The target is a YCII-related domain-containing protein from Duganella guangzhouensis.

Target sequence, possibly one domain of the protein: MTRVTFLARRSVMPTTKYVLFYKPDPAAFPKAGALFPSHVAHFSAFREQGRLISFGAFADLVGHGSMGIFPSKADAEEFVKNDPFVKEGIVATHEIREWTDSVG

Starting nanobody, numbered sequentially along the chain: QVQLVESGGGSVQPGESLRLSCQASGRSVRWMTVAWYRQAPGKQRELVARIMFLDITEYGDSAWGRFTISRDNTRNTVYLQMTSLNVEDTAVYYCNGLAADDDDPSKVVDYWGRGTQVTVSS

Here is the predicted structure of the unmutated complex.
Amino acid sequence: MTRVTFLARRSVMPTTKYVLFYKPDPAAFPKAGALFPSHVAHFSAFREQGRLISFGAFADLVGHGSMGIFPSKADAEEFVKNDPFVKEGIVATHEIREWTDSVG
Amino acid sequence: QVQLVESGGGSVQPGESLRLSCQASGRSVRWMTVAWYRQAPGKQRELVARIMFLDITEYGDSAWGRFTISRDNTRNTVYLQMTSLNVEDTAVYYCNGLAADDDDPSKVVDYWGRGTQVTVSS
């Protein structure tokens, strides 16, 4: 007498993330090189604190800008507020969108 | 503490090539803005080339078309490849690096190497 037992599998559990999009001001681009190390320090500190999941630039930086992924809207908003690239006008506009992360 | 050490200078004849190296310690060159400047006797220091985030580059007028700046993250080194050298290229070449301050990361500090001499003579 043999029974076949199905093993339960964990379901995929989506999480909510917040995506910050930056669009650069091309006229301010000459300042970006001088400020880049402080921008790096800014996103590195957020990453070390667990307040930033990922940050990077699109291949077409001028046309598509850059983006970051955050665990909360508050983290994304505080990141923008204190970012040297925002304070010094290298970032022309930003947008935060709620995003459902289907894989984790 | 960031330190920058230049090497690769020397004496060459007009038309020859030379590669300068700037090796960094204390910080990864990946996260710095690094530049080569030069100063000939009696002249002001001038930008030769700069490499920034995402390997975006900028060249001074004297270097355009002849010199190439590049970054090797595995060796923590920035190179200046110089070709078609002429007498006007004779100068001390300095490596400059911008990095966040160790104690206040909101501040950017520049670091300078001691320079390497390039001499082009016929």
């Amino acid at each position: 007498m043999t029974r076949v037992t199905f093993l339960a599998r964990r379901s995929v559990m989506p999480t909510t993330k917040y995506v910050l999009f930056y669009k650069p001001d091309p006229a301010a681009f000459p300042k970006a090189g001088a400020l880049f190390p402080s921008h790096v320090a800014h996103f590195s500190a957020f990453r070390e604190q667990g307040r930033l999941i990922s940050f990077g630039a699109f291949a077409d930086l001028v046309g598509h800008g850059s983006m970051g992924i955050f665990p909360s809207k508050a983290d994304a908003e505080e990141f923008v507020k204190n970012d040297p690239f925002v304070k010094e006008g290298i970032v022309a506009t930003h947008e935060i969108r709620e995003w459902t992360d289907s894989v984790g | 503490q960031v330190q920058l050490v230049e090497s690769g200078g020397g004496s060459v004849q007009p038309g020859e090539s030379l590669r300068l190296s700037c090796q960094a310690s204390g910080r990864s060159v990946r996260w710095m803005t690094v530049a080569w400047y030069r100063q000939a006797p009696g002249k002001q220091r001038e930008l030769v080339a700069r490499i920034m985030f995402l390997d975006i580059t900028e060249y001074g007028d004297s270097a355009w078309g002849r010199f190439t700046i590049s970054r090797d993250n595995t060796r923590n080194t920035v190179y200046l490849q110089m070709t078609s050298l002429n007498v006007e290229d004779t100068a001390v070449y300095y490596c400059n690096g911008l990095a966040a301050d160790d104690d206040d990361p909101s501040k950017v500090v520049d670091y300078w190497g001691r320079g390497t001499q390039v001499t082009v003579s016929s």

All structures and binding effects described here are computed predictions, and none has been measured.

## Mutant 1: position 53

Changing the binder's phenylalanine 53 to tryptophan, in CDR2, leaves the ranking about where it was. Neither the starting design nor the mutant is placed reliably on the target, so there are no contacts to compare. The larger ring brings no evident benefit, and the starting design remains the incumbent.

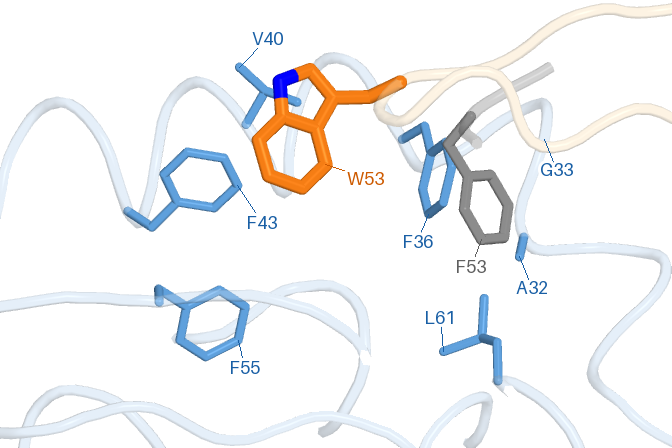
Phenylalanine 53 to tryptophan near target Ala32, Gly33, Phe36 and Leu61, with the old side chain gray, the new one orange and target residues blue. These views use one predicted model apiece and draw its polar contacts as dashes; only those that persist from model to model count as bonds in the text.

## Mutant 2: positions 31 and 53

With tryptophan 31 to leucine in CDR1 and phenylalanine 53 to threonine in CDR2, the nanobody ranks lower. Its position on the target is still unresolved. Both edits remove an aromatic ring, so a loss of nonpolar surface is a possible cause, but their effects cannot be separated. Neither is kept.

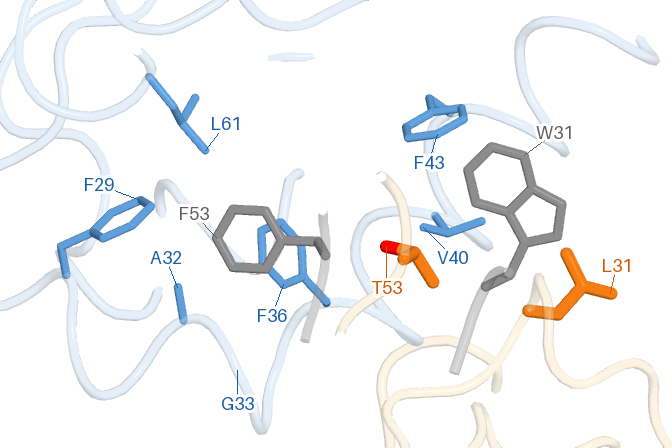
Phenylalanine 53 to threonine and tryptophan 31 to leucine, with target Phe29, Ala32, Gly33 and Phe36.

## Mutant 3: positions 53 and 99

Phenylalanine 53 to tyrosine, combined with alanine 99 to tryptophan in CDR3, is neither favored nor disfavored by the calculation. Unlike the incumbent, this mutant has a defined placement, in which Tyr53 lies against the target's Phe36, Val40 and Phe43 and Trp99 grazes target Pro37. A ring is a reasonable partner for those hydrophobic residues, yet the contacts bring no clear gain, and the incumbent stays.

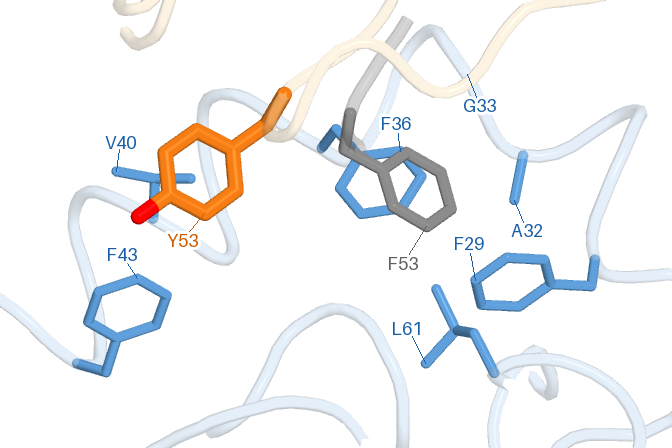
Phenylalanine 53 to tyrosine, with target residues including Phe36, Val40 and Phe43.

## Mutant 4: positions 32 and 108

Methionine 32 to valine in CDR1 and valine 108 to phenylalanine in CDR3 together give a mutant that ranks level with the incumbent. The model does settle on a placement here. Val32 makes no lasting contact, while Phe108 rests on the target's Lys31, Ala34 and Leu35, whose aliphatic carbons can support a nonpolar side chain. The incumbent has no dependable contacts for comparison, and the edits are not carried forward.

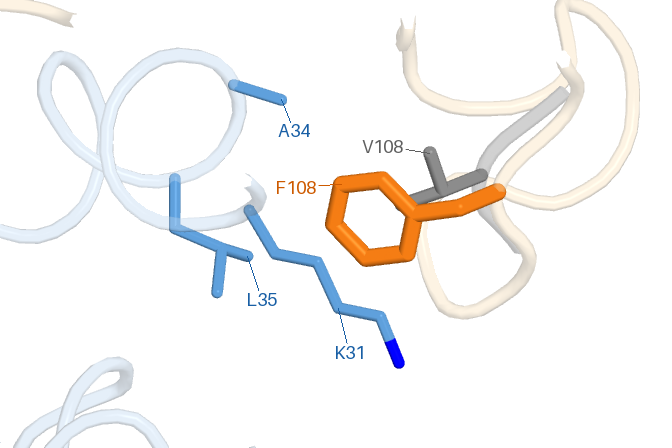
Valine 108 to phenylalanine beside target Lys31, Ala34 and Leu35, with the old binder laid onto the new pose.

## Mutant 5: positions 56 and 108

The pairing of isoleucine 56 to leucine in CDR2 with valine 108 to glutamine in CDR3 yields a poorer predicted binder. The first edit only moves a branch point, whereas the second replaces a hydrocarbon with a polar amide. Either could be responsible, since both complexes are too uncertain to supply contacts. Both edits are dropped.

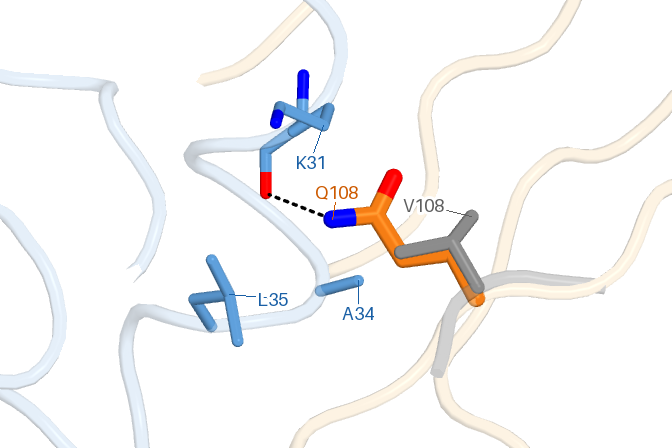
Valine 108 to glutamine beside target Lys31, Ala34 and Leu35, with the old binder laid onto the new pose.

## Mutant 6: position 56

Isoleucine 56 to phenylalanine makes no appreciable difference to predicted binding. The CDR2 side chain stays hydrophobic while becoming larger and flatter, but the nanobody still finds no definite site. The incumbent is retained.

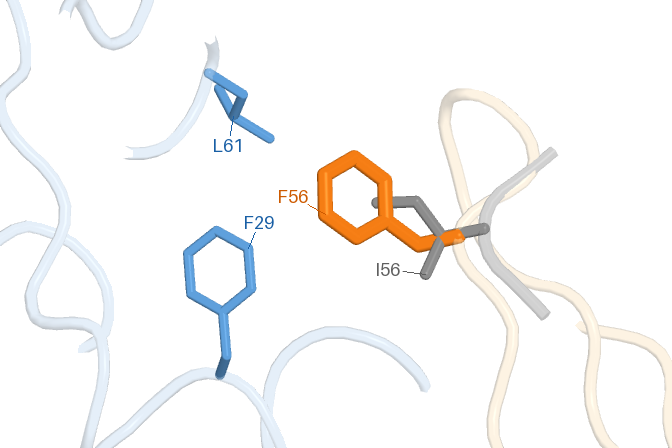
Isoleucine 56 to phenylalanine, with target Phe29 and Leu61.

## Mutant 7: positions 31 and 33

Two CDR1 edits, tryptophan 31 to leucine and threonine 33 to glutamine, are disfavored by the calculation. No trustworthy interface is available to explain why. Both mutants carrying Leu31 have now ranked lower, but each has a second edit, so the case for Trp31 is only suggestive. The pair is discarded.

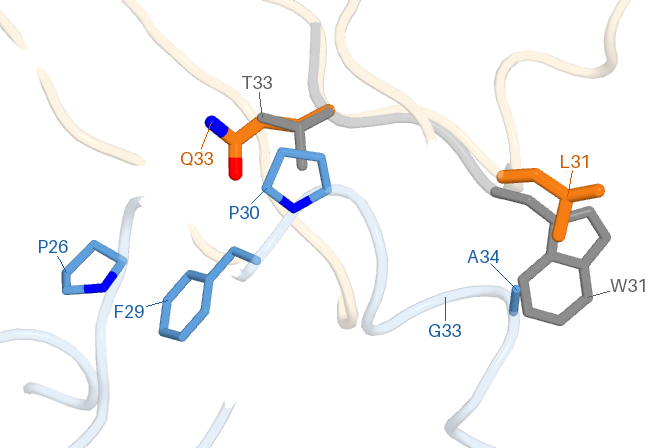
Threonine 33 to glutamine and tryptophan 31 to leucine near target Phe29, Pro30, Gly33 and Ala34, with the old binder laid onto the new pose.

## Mutant 8: position 33

Threonine 33 to lysine is predicted to weaken binding, and is rejected. As the only edit, it accounts for the decline. A long, charged side chain may suit this CDR1 position less well than a compact, neutral one, although without a dependable placement no lost contact can be identified.

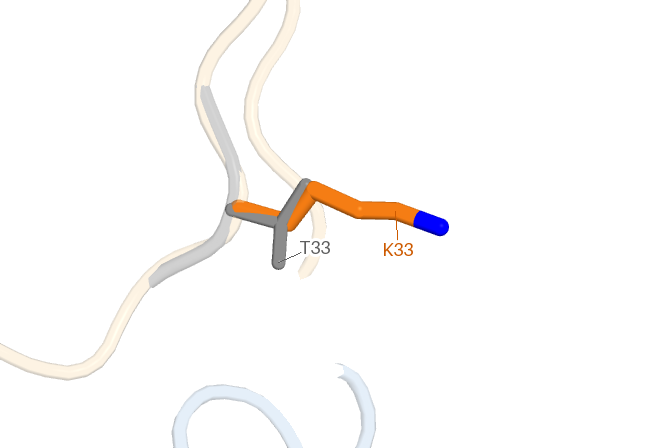
Threonine 33 to lysine, with the old binder laid onto the new pose and no target residue close enough to draw.

## Mutant 9: positions 33 and 54

A mutant carrying threonine 33 to valine in CDR1 and leucine 54 to tryptophan in CDR2 ranks below the incumbent. Valine keeps the shape of threonine but lacks its hydroxyl, and tryptophan adds considerable bulk. The docking remains uncertain and does not show which change matters. Neither is adopted.

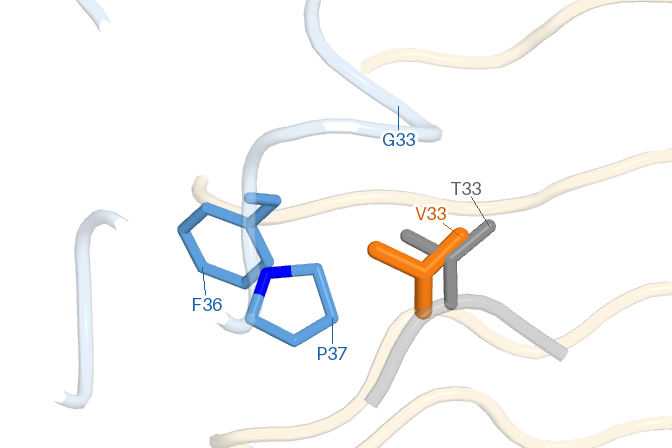
Threonine 33 to valine, with target Gly33, Phe36 and Pro37.

## Mutant 10: positions 33 and 53

After threonine 33 to tyrosine and phenylalanine 53 to isoleucine, the nanobody is predicted to bind more weakly. Again there are no reliable contacts. The result agrees with the other replacements of Thr33, so it cannot be taken as evidence against an aliphatic residue at position 53. The starting design is still the incumbent.

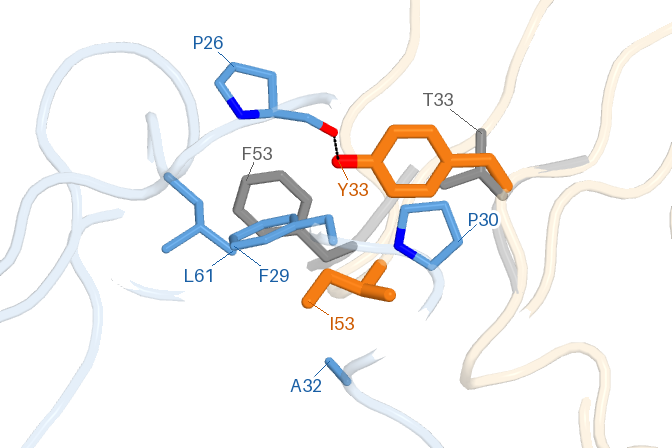
Threonine 33 to tyrosine and phenylalanine 53 to isoleucine near target Phe29, Pro30, Ala32 and Leu61, with the old binder laid onto the new pose.

## Mutant 11: positions 30 and 53

Arginine 30 to glutamate in CDR1, together with phenylalanine 53 to leucine in CDR2, produces a far better predicted binder. The previously unplaced nanobody now has a defined site, with Leu53 nestled against the target's Ala32, Gly33 and Phe36. Alanine and glycine leave a helix surface open to close approach, and leucine may fit beside Phe36 more easily than a rigid ring does.

Glu30 has no persistent partner on the target, but its reversed charge could act at a distance or alter the loop. The gain therefore belongs to the pair, and both edits enter the new incumbent.

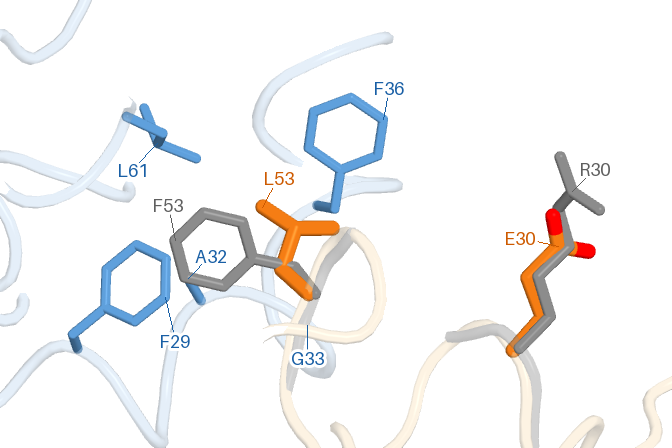
Phenylalanine 53 to leucine and arginine 30 to glutamate, with target Ala32, Gly33 and Phe36 and the old binder laid onto the new pose.

## Mutant 12: position 106

Serine 106 to glutamate, in CDR3, ranks higher. The serine only brushes the target's Leu35, Ser38 and Glu88, whereas the glutamate lies against Pro84 and forms a salt bridge with Lys87. Its greater reach and negative charge probably explain the gain, turning marginal contacts into a complementary ion pair. This mutant becomes the incumbent.

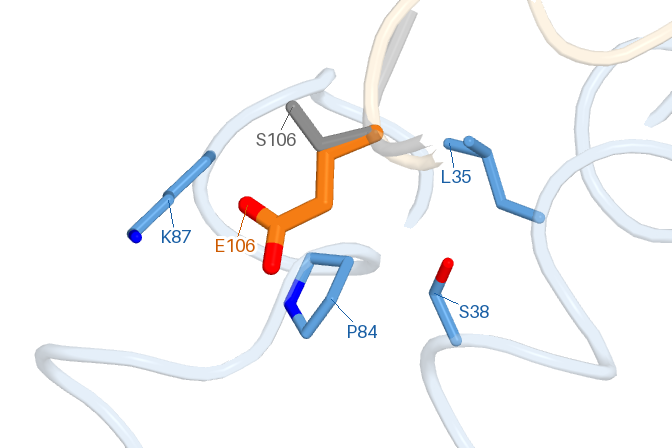
Serine 106 to glutamate, with target Leu35, Ser38, Pro84 and Lys87.

## Mutant 13: position 33

Threonine 33 to leucine is strongly disfavored by the calculation. In the incumbent, Thr33 sits against target Pro30 and hydrogen-bonds to its backbone. With leucine, the nanobody can no longer be docked with any certainty. The new side chain is bulkier and cannot form that bond, and either property could disrupt such a close fit. Thr33 is kept.

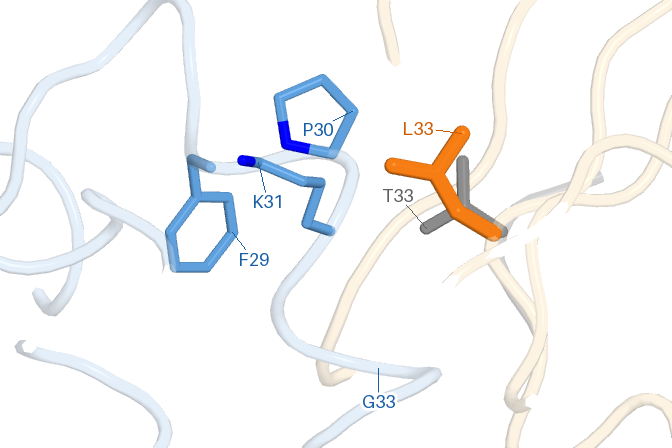
Threonine 33 to leucine near target Phe29, Pro30, Lys31 and Gly33, with the mutant laid onto the earlier design's pose.

## Mutant 14: position 33

Predicted binding weakens with threonine 33 to asparagine. Asn33 still touches target Pro30, but the hydrogen bond to the backbone is gone. Polarity alone thus seems insufficient, and the site probably needs a donor at the distance and angle that threonine provides. This reading fits the lower rank of every mutant that replaces Thr33, and the incumbent stands.

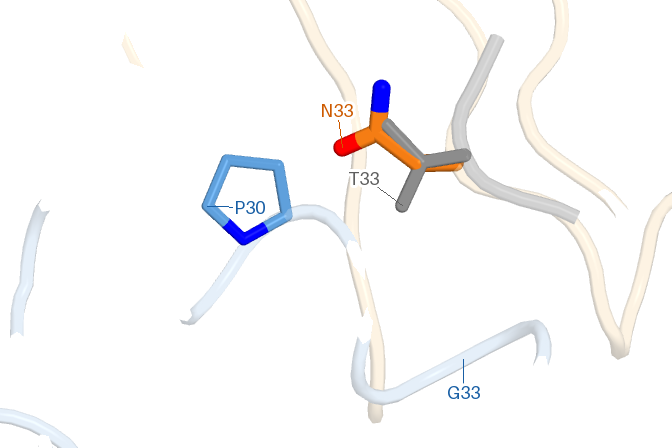
Threonine 33 to asparagine, with target Pro30 and Gly33.

## Mutant 15: positions 56 and 99

Isoleucine 56 to aspartate in CDR2, made alongside alanine 99 to proline in CDR3, ranks far lower. In the incumbent, Ile56 leans on the target's Phe29 and Val62, and Ala99 just reaches Ala34. The mutant loses its defined placement altogether. A carboxylate would be costly to bury against hydrophobic residues, while proline could distort the CDR3 backbone. Either or both may be at fault, and neither is kept.

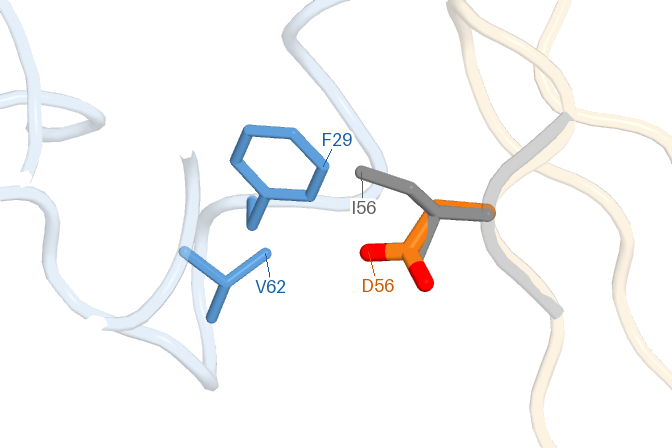
Isoleucine 56 to aspartate near target Phe29 and Val62, with the mutant laid onto the earlier design's pose.

## Mutant 16: positions 28 and 54

With serine 28 to threonine in CDR1 and leucine 54 to phenylalanine in CDR2, the nanobody is predicted to bind more tightly. Position 28 has no stable target contact before or after. Leu54 makes only glancing contact with target Leu61, whereas Phe54 lies against both Leu61 and Phe36. The binder's Trp31 also gains a backbone-to-backbone hydrogen bond with target Ala34. Fuller coverage of the hydrophobic surface is a plausible explanation, although neither edit is tested alone. Both are carried forward.

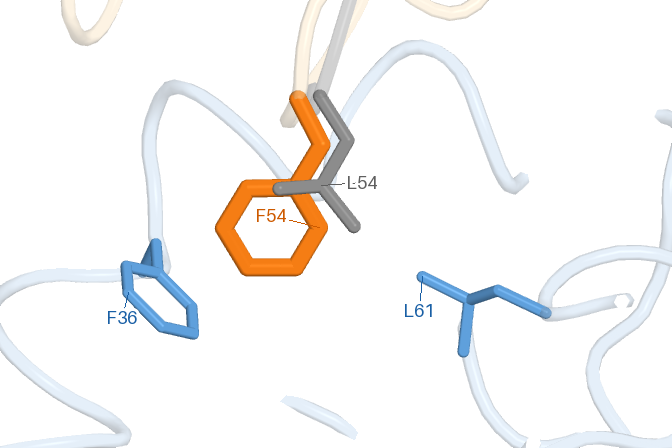
Leucine 54 to phenylalanine, with target Phe36 and Leu61.

## Final design and target preferences

Mutant 16 is the best design overall, ranking far above the start with a confidently predicted interface. It carries serine 28 to threonine, arginine 30 to glutamate, phenylalanine 53 to leucine, leucine 54 to phenylalanine and serine 106 to glutamate.

Final sequence: QVQLVESGGGSVQPGESLRLSCQASGRTVEWMTVAWYRQAPGKQRELVARIMLFDITEYGDSAWGRFTISRDNTRNTVYLQMTSLNVEDTAVYYCNGLAADDDDPEKVVDYWGRGTQVTVSS

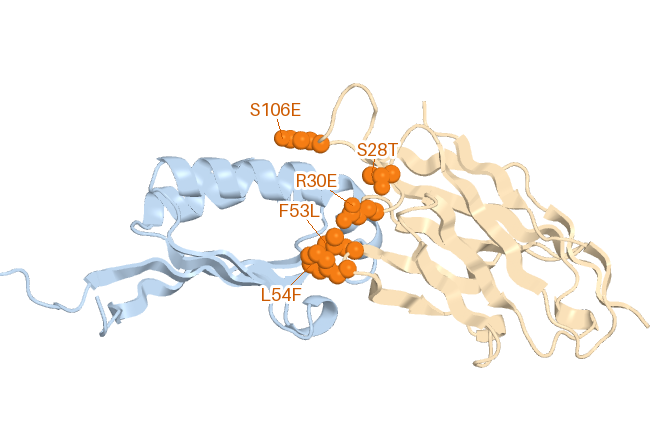
The final complex, with the target pale blue, the binder pale orange and side chains that differ from the start as orange spheres.

The predictions favor a mostly hydrophobic fit to the helical surface from target Phe29 to Ser38 and to nearby Leu61 and Val62. In the binder's CDR2, Met52 meets Phe29 and Pro30, Leu53 covers Ala32, Gly33 and Phe36, Phe54 spans Phe36 and Leu61, and Ile56 contacts Phe29, Leu61 and Val62. Leucine at 53 and phenylalanine at 54 are the favored choices, each supported only as part of a pair. Binder Trp31 lies over target Phe36 and Pro37, Arg50 and Leu98 border target Pro30, and Val108 rests on target Lys31, Ala34 and Leu35.

The best-supported polar preferences are threonine at binder position 33, bonded to the backbone of target Pro30, and glutamate at 106, paired with target Lys87. The backbones of binder Trp31 and Pro105 add hydrogen bonds to target Ala34 and Ser38, respectively.

The calculations argue most firmly against replacing Thr33. More tentatively, because the edits come in pairs, they discourage shrinking Trp31, placing a charge at 56 or a polar residue at 108, and introducing proline at 99. Larger rings at binder positions 53, 56, 99 and 108 bring no predicted gain in the starting design, so added bulk appears useful only where it fits the target's surface.